Reading an antibody interface on a Pantoea YmgB/AriR family protein

A lone arginine stands on a helix in this site, among many acidic side chains and several hydrophobic patches. It belongs to our target, a Pantoea protein of the YmgB/AriR family of biofilm regulators. Our binder is an antibody Fv. Nobody has measured binding here; every structure and outcome is a computed prediction.

Target: MAITHPTEAQIDTYIKSIDPLYVKAKAVIIKVENDLWLSNNMISNKEIIEELVAMLESEKEPHLLDTYRMALQMILDQTPDDVYQ

Starting design: VH: DVQLQESGPSLVKPSQTLSLTCSVTGDSIGYKFWSWIRKFPGNRLEYMGYVVSPRVTHYNPSLKSRISITRDTSKNQYYLDLNSVTTEDTATYYCANSNLDYWGQGTLVTVSA VL: DIVLTQSPATLSVTPGNSVSLSCRASQSVYNRLHWYQQKSHESPRLLIKAASTLHSGIPSRFSGSGSGTDFTLSINSVETEDFGMYFCQQDYPSHQTFGGGTKLEIK

Predicted structure:
């Protein structure tokens, strides 16, 4: 792909694809979604948030904490304020 | 839209605990990153930390032994406690939401004998 | 801690001219670099999120660019309301820091 005139969205997408923390955080979200689906057959952003918070509460390793914080921020960025209640 | 407002004392004596309240309207404080930031004389900003839940917090390493950020979801408020203050803690204190796009108006706290 | 170094410390400009403000990170923050404006007696105002995304309600004369360690805030045709302090801020990986600020003042 020629990158002389990429859109801001295309630039953001590329940066995220090479950001190791973003990639790991996305994988965590996918794992949480899969685990919740297997347990409940339905998932919501509220359930994902609650699971990520539980993971943050129990985790001590700094690199995993960074990954889980990024994952939580990614979900919160996609959740409208009034929907989460 | 979210509104935040800081409240608390404007004058605190050295060695005491600085305690501030942030009242949030227009959003539930639930599981979100609720932040405290301060601005020193001379326009230097310092991120102090955030709270998400009773056990999920993050504190600036320089403050970690002295700072506590807590919340009360029933009052829709969160709090800053800064122990053992000195005159170097004189600053304007702000509360802010997770994206730091909504800020309170700030409250000046002076630490003086 | 990731140190953000802003330059210049003070920038004098005649309204109508364009300026660029620099923020340099001590290590890569990818695109997790954000820009704020603070005028006297006001709270900081978010201008640019994630290096280049203009925040809602911010005039289009503001733009941001850069990634990794070198970032630029540009203001095309500075208006008198633009004078004040400008800060960059990063949140990568999780501990947030601010730059020391650039004061934009009338020439």
């Amino acid at each position: 792909m020629a990158i002389t005139h990429p859109t801001e969205a295309q630039i953001d997408t590329y940066i995220k694809s090479i950001d190791p923390l973003y990639v790991k955080a996305k994988a965590v979200i996918i794992k949480v979604e899969n685990d919740l689906w297997l347990s409940n057959n339905m998932i919501s952003n509220k359930e994902i948030i609650e699971e990520l918070v539980a993971m943050l509460e129990s985790e001590k390793e700094p690199h995993l904490l960074d990954t889980y914080r990024m994952a939580l921020q990614m979900i919160l960025d996609q959740t409208p304020d009034d929907v989460y209640q | 839209d979210v509104q935040l407002q800081e409240s608390g004392p404007s004058l605190v004596k050295p060695s005491q605990t600085l305690s501030l309240t942030c009242s949030v309207t227009g959003d539930s404080i639930g599981y979100k990153f609720w932040s405290w930031i301060r601005k020193f004389p001379g326009n230097r900003l310092e991120y102090m930390g955030y709270v998400v839940s009773p056990r999920v917090t993050h504190y600036n390493p320089s403050l970690k032994s002295r700072i506590s950020i807590t919340r009360d979801t029933s009052k829709n408020q969160y709090y800053l406690d800064l122990n053992s203050v000195t005159t170097e803690d004189t600053a304007t204190y702000y509360c802010a939401n997770s994206n730091l796009d909504y800020w309170g108006q700030g409250t000046l706290v002076t630490v003086s004998a | 801690d990731i140190v953000l170094t802003q330059s210049p410390a003070t920038l004098s400009v005649t309204p109508g001219n364009s300026v660029s403000l620099s923020c340099r990170a001590s290590q890569s923050v990818y695109n997790r670099l954000h820009w704020y404006q603070q005028k006297s007696h006001e709270s900081p105002r978010l201008l640019i999120k994630a290096a280049s995304t203009l925040h809602s309600g911010i005039p289009s004369r503001f733009s941001g660019s850069g990634s990794g360690t070198d970032f630029t805030l540009s203001i095309n045709s500075v208006e008198t309301e633009d004078f004040g302090m400008y800060f960059c801020q990063q949140d990568y990986p999780s501990h947030q820091t601010f730059g020391g600020g650039t004061k934009l003042e009338i020439k």

Numbering is sequential along each chain. Binder residues carry VH or VL, and the rest, like that arginine, Arg69, are the target's.

Mutant 1. With VH F33L installed, the binder is predicted to be about equivalent. VH Phe33, in CDR-H1, rests on Leu72 and Leu76, whereas leucine only grazes Leu76. VH Val52 now meets Leu72, which may compensate. The starting sequence remains our working design.

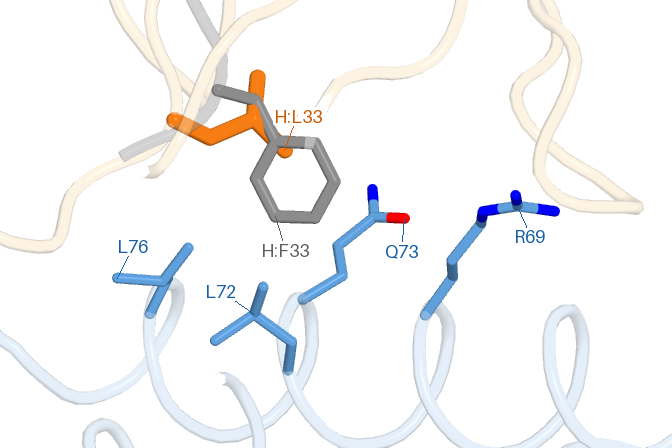
VH F33L near Arg69, Leu72, Gln73 and Leu76, with the old side chain gray, the new one orange and target residues blue. These views use one predicted model apiece and draw its polar contacts as dashes; the discussion ignores those that don't recur across predictions.

Mutant 2. As I read the prediction, VH K32Q with VH V56I is a large loss for binding. VH Lys32 in CDR-H1 forms a salt bridge with Asp81, and VH Val56 in CDR-H2 sits against Leu56 and Glu57. The mutant has no reliable placement. Lost charge or added bulk could be responsible, and we keep neither change.

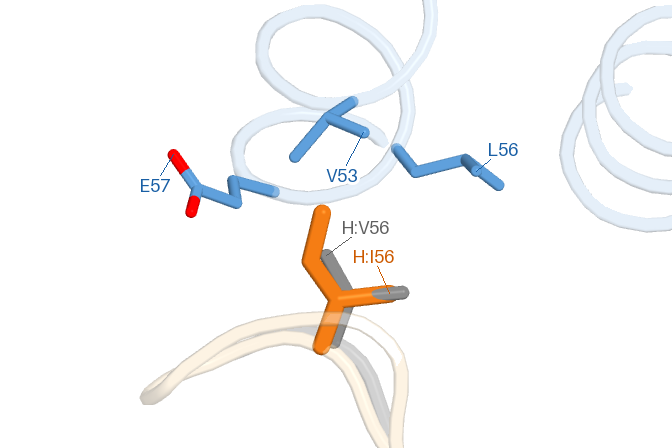
VH V56I, laid onto the earlier design's pose, beside Val53, Leu56 and Glu57.

Mutant 3. The predicted effect of VL Y30G on binding is strongly detrimental. This CDR-L1 tyrosine lies across Ile15, Asp19 and Pro20. Glycine leaves nothing to cover that patch, plausibly why the model cannot settle on a complex. The tyrosine stays.

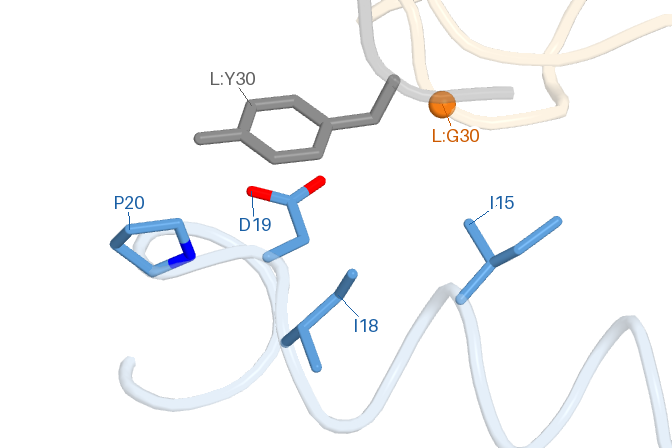
VL Y30G by Ile15, Ile18, Asp19 and Pro20.

Mutant 4. Carrying VH I29L, the modelled complex appears far more stable than the working design. Neither side chain at this CDR-H1 position keeps touching the target, and a distant new contact, VL Ser52 on Glu8, hardly explains the gain. Perhaps leucine seats the loop better. This becomes the working design.

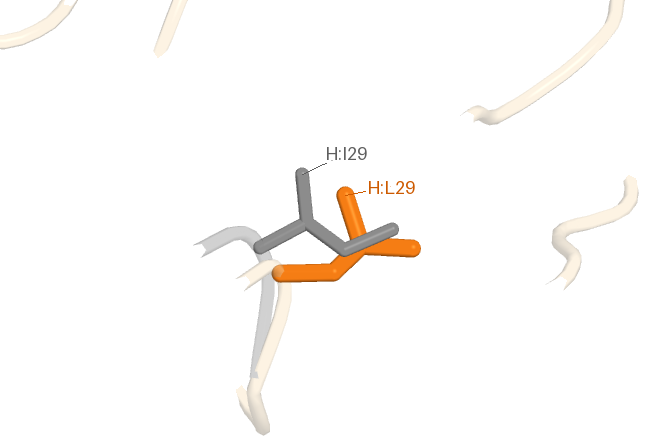
VH I29L, with no target residue close enough to draw.

Mutant 5. For VH D27N with VH L100R, the predicted direction of binding is plainly upward. VH Asp27 in CDR-H1 presses against Asp81, acid against acid; asparagine removes that charge and has no steady contact. Position 100 in CDR-H3 makes no lasting contact before or after. A few contacts elsewhere lapse, including VH Lys32 on Leu76. Both changes make the binder less negative, which may suit this acidic surface, but we cannot divide the credit. Both go forward.

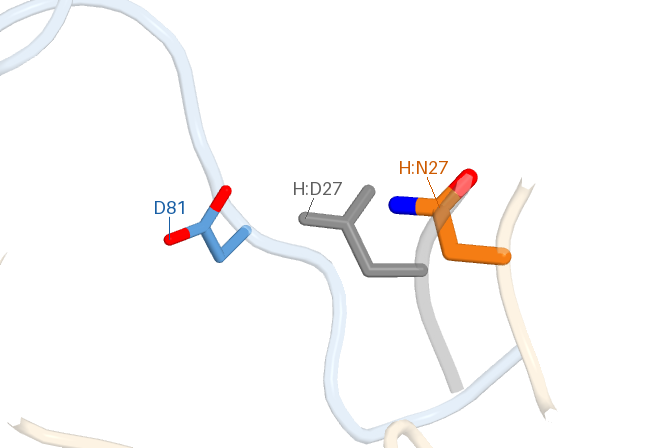
VH D27N beside Asp81.

Mutant 6. Swapped into the working design, VH S98F is predicted to boost binding. The CDR-H3 serine brushes Gln73 and Leu76, yet phenylalanine holds no steady contact, so the benefit looks indirect. VH Tyr102 gains a hydrogen bond to Asp81, and VL Arg32 and VL Asp91 replace VH Asn99 in bonding to Gln73. VH Tyr50 lets go of Arg69. We carry the change forward.

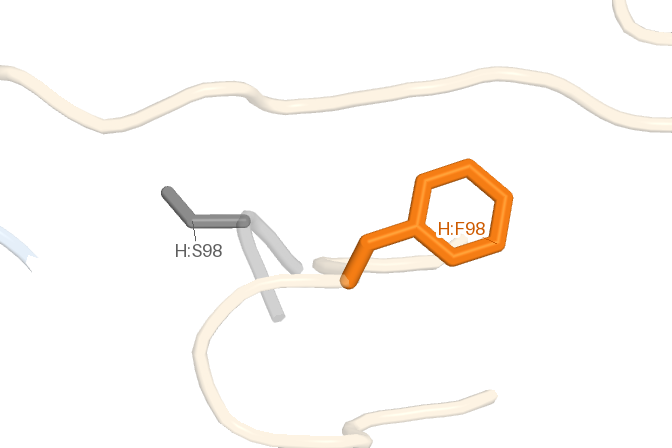
VH S98F, with the old binder laid onto the new pose and no target residue near enough to draw.

Mutant 7. With VH S53A and VL D91S installed, we expect an equivalent binder. VH Ser53 in CDR-H2 gives up its hydrogen bond to Glu57, and VL Asp91 in CDR-L3 its bond to Gln73. VL Arg32 trades Gln73 for a salt bridge with Asp19, while VL Tyr92 switches from Asp19 to Asp66, possibly offsetting the losses. The working design stands.

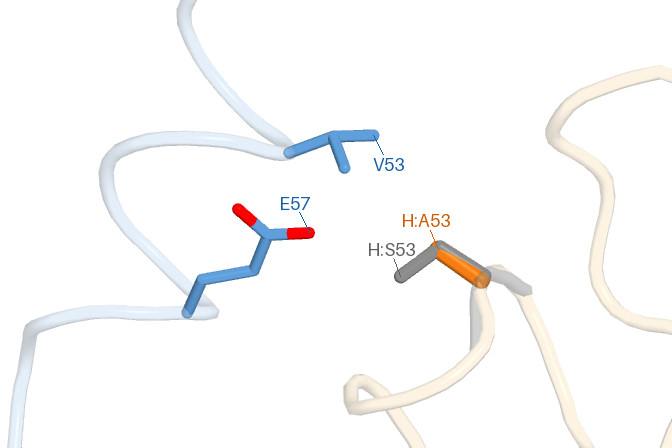
VH S53A next to Val53 and Glu57.

Mutant 8. The way the model sees it, VL Y30D is a heavy loss for binding. The tyrosine by now covers Ile18 as well as Ile15, Asp19 and Pro20. Aspartate would offer little nonpolar surface and bring like charge toward Asp19. No dependable pose emerges, and we discard it.

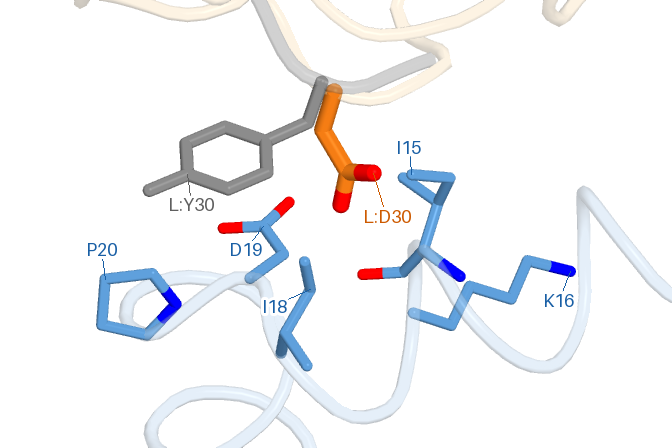
VL Y30D, laid onto the earlier design's pose, near Ile15, Lys16, Ile18, Asp19 and Pro20.

Mutant 9. The computed effect of VL Y30R is severely detrimental. Arginine is long and could complement Asp19, yet the placement is again uncertain. With glycine and both charges faring badly, I infer that this patch favors tyrosine's broad ring, which we retain.

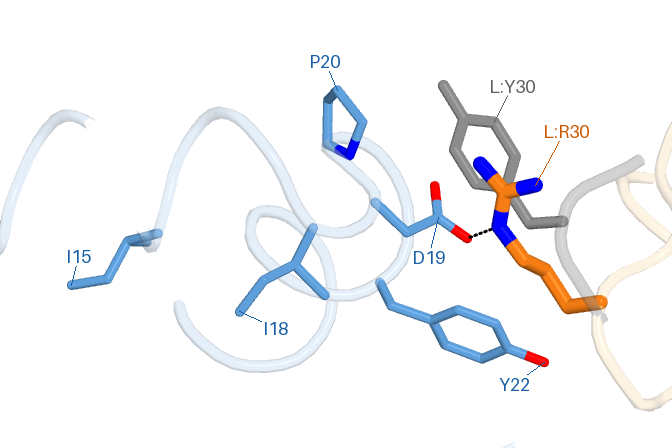
VL Y30R near Ile15, Ile18, Asp19, Pro20 and Tyr22.

Mutant 10. Carrying VH H58W, the predicted complex appears about as stable as the working design. At this CDR-H2 position, either ring only skims Arg69. Hydrogen bonds appear from VH Tyr50 to Arg69 and from VH Arg100 to the Asp77 backbone, without evident benefit. Histidine stays.

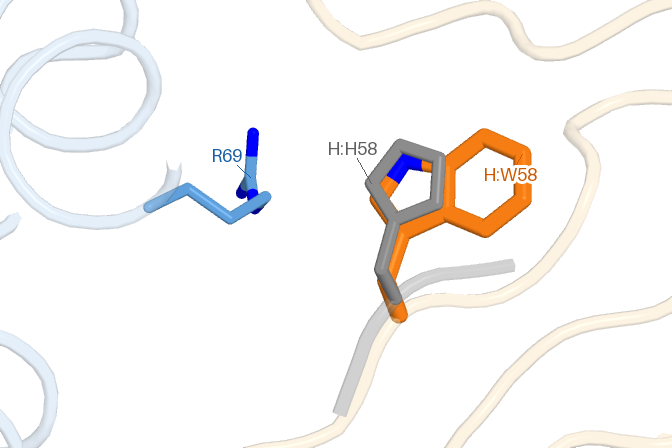
VH H58W beside Arg69.

Mutant 11. For VH S53L with VL K49R, predicted binding heads sharply downward. Leucine cannot make serine's hydrogen bond to Glu57, and the framework lysine's salt bridge with Asp77 is not renewed by arginine. The pose shifts, taking VH Tyr31 off Glu50 and Val53, and VH Phe33 off Leu72. Mutant 7 tolerated losing the serine's bond, so I suspect leucine's bulk or the arginine. We adopt neither.

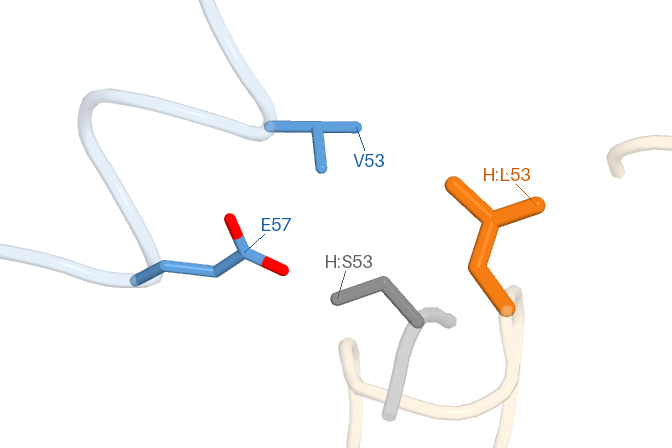
VH S53L by Val53 and Glu57.

Mutant 12. Put into the working design, VH V52Y with VH R100L is predicted to impair binding greatly. VH Val52 in CDR-H2 nestles against Leu72, where tyrosine may be too large. VH Arg100 by now forms a salt bridge with Asp81 and bonds to the Thr79 backbone, which leucine's side chain cannot do. No trustworthy pose results, though earlier designs managed with that leucine. Both changes are dropped.

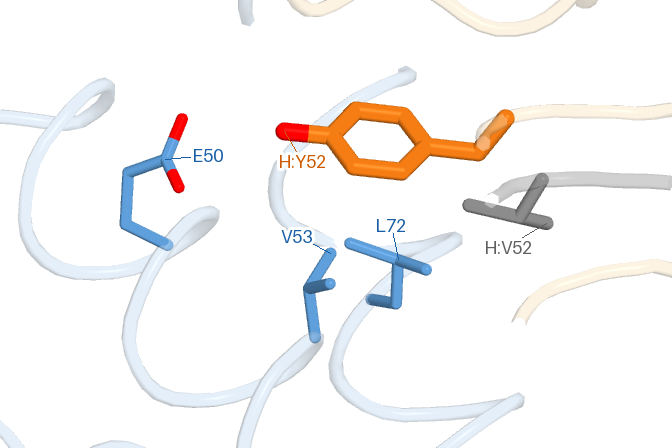
VH V52Y near Glu50, Val53 and Leu72.

Mutant 13. With VL D91Y installed, the binder should be roughly equivalent, by prediction. Tyrosine leans on Gln73 where aspartate made a hydrogen bond. VL Arg32 again turns from Gln73 to Asp19, and VL Lys49 loses its salt bridge with Asp77. Those exchanges seem to balance, and we keep aspartate.

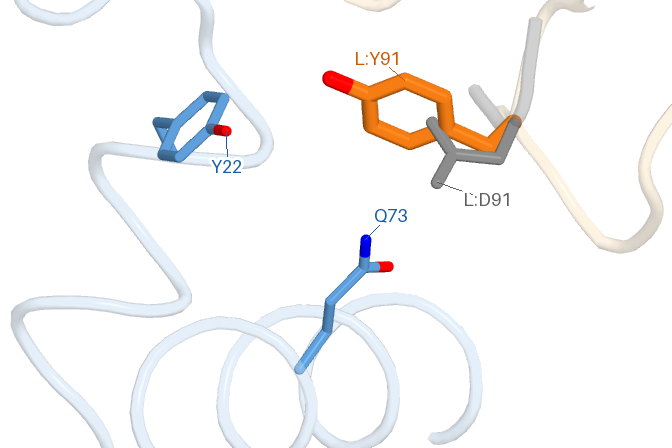
VL D91Y near Tyr22 and Gln73.

Mutant 14. As I read the model, VL R32E with VL D91W is a major loss for binding. VL Arg32 in CDR-L1 lies on Met70, and both original residues hydrogen-bond to Gln73. The mutant finds no convincing placement. Since position 91 accepts serine and tyrosine, charge reversal near Asp19 is my suspect, although tryptophan could simply be too big. We leave both behind.

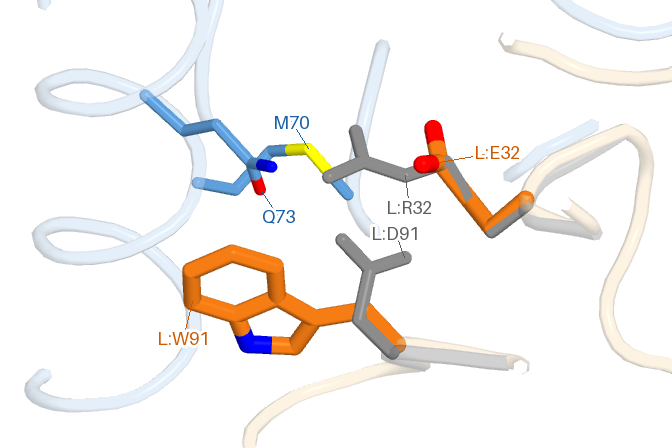
VL R32E and VL D91W, laid onto the earlier design's pose, by Met70 and Gln73.

Mutant 15. The predicted effect of VH S28T on binding is neutral. This CDR-H1 serine scarcely reaches Tyr84, and threonine makes no persistent contact, so the extra methyl apparently has little to do. Serine remains.

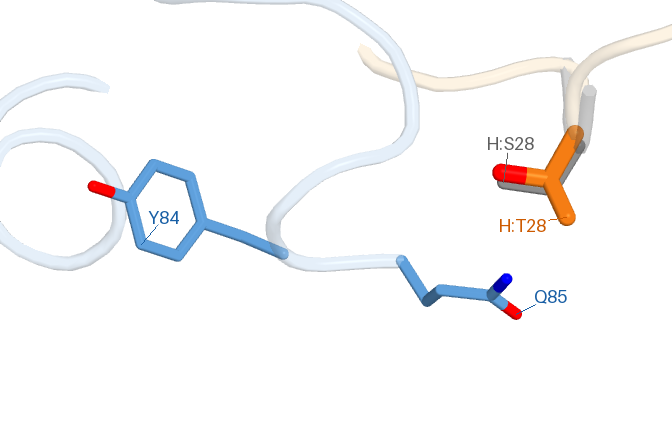
VH S28T near Tyr84 and Gln85.

Mutant 16. Carrying VH N99S and VL A50D, the modelled complex looks about as stable as before. In CDR-H3, the shorter serine loses asparagine's hydrogen bond to Asp77. In CDR-L2, aspartate, like alanine, only brushes Asp12, perhaps too lightly for repulsion to matter. The working design is unchanged.

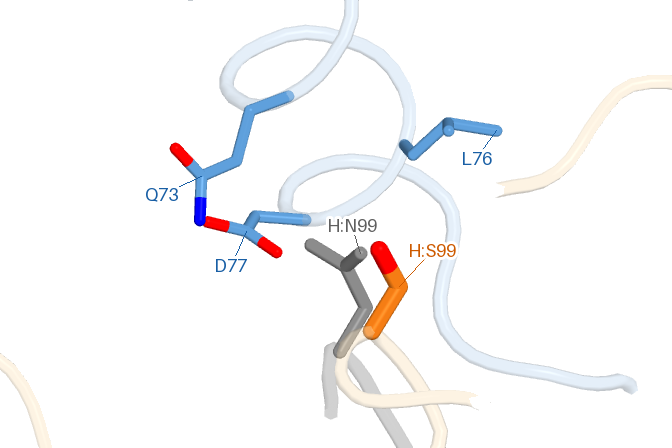
VH N99S by Gln73, Leu76 and Asp77.

Mutant 17. For VH H58N, predicted binding moves in neither direction. Asparagine sits at the fringe of Arg69, as histidine and tryptophan do, suggesting a permissive position. VH Arg100 gains a bond to the Asp77 backbone, and VL Arg32 loses its bond to Gln73. We keep histidine.

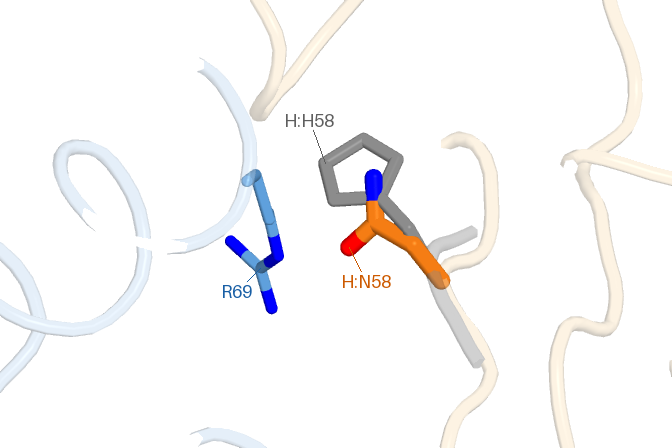
VH H58N beside Arg69.

The best design overall is mutant 6, carrying VH I29L, D27N, L100R and S98F. It is predicted to bind far better than the start, with a confidently modelled interface.

Final design: VH: DVQLQESGPSLVKPSQTLSLTCSVTGNSLGYKFWSWIRKFPGNRLEYMGYVVSPRVTHYNPSLKSRISITRDTSKNQYYLDLNSVTTEDTATYYCANFNRDYWGQGTLVTVSA VL: DIVLTQSPATLSVTPGNSVSLSCRASQSVYNRLHWYQQKSHESPRLLIKAASTLHSGIPSRFSGSGSGTDFTLSINSVETEDFGMYFCQQDYPSHQTFGGGTKLEIK

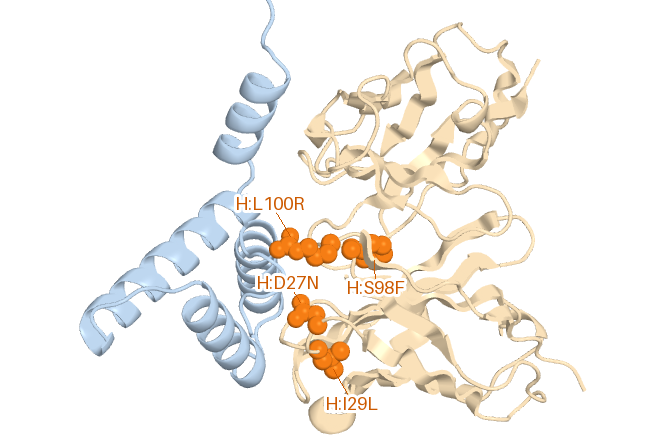
The whole final complex, target pale blue and binder pale orange, with side chains that differ from the start as orange spheres.

So what does this target want? The predictions favor tyrosine at VL 30, spread over Ile15, Ile18, Asp19 and Pro20, and disfavor glycine or either charge there. Around Asp81 they favor basic and neutral polar partners: VH Lys32, Arg100, Asn27 and Tyr102. On the helices, VH Tyr31, Phe33, Val52 and Val56 supply nonpolar packing, VL Arg32 and Tyr92 cover Met70, and VL Ser94 hydrogen-bonds to Asp66 and Arg69.

They also favor leucine at VH 29 and phenylalanine at VH 98, apparently through indirect effects, while VH 28, VH 58 and VL 91 allow some variety. On the evidence of paired changes only, they argue against added bulk at VH 52, 53 and 56, and against removing positive charges that face this acidic surface.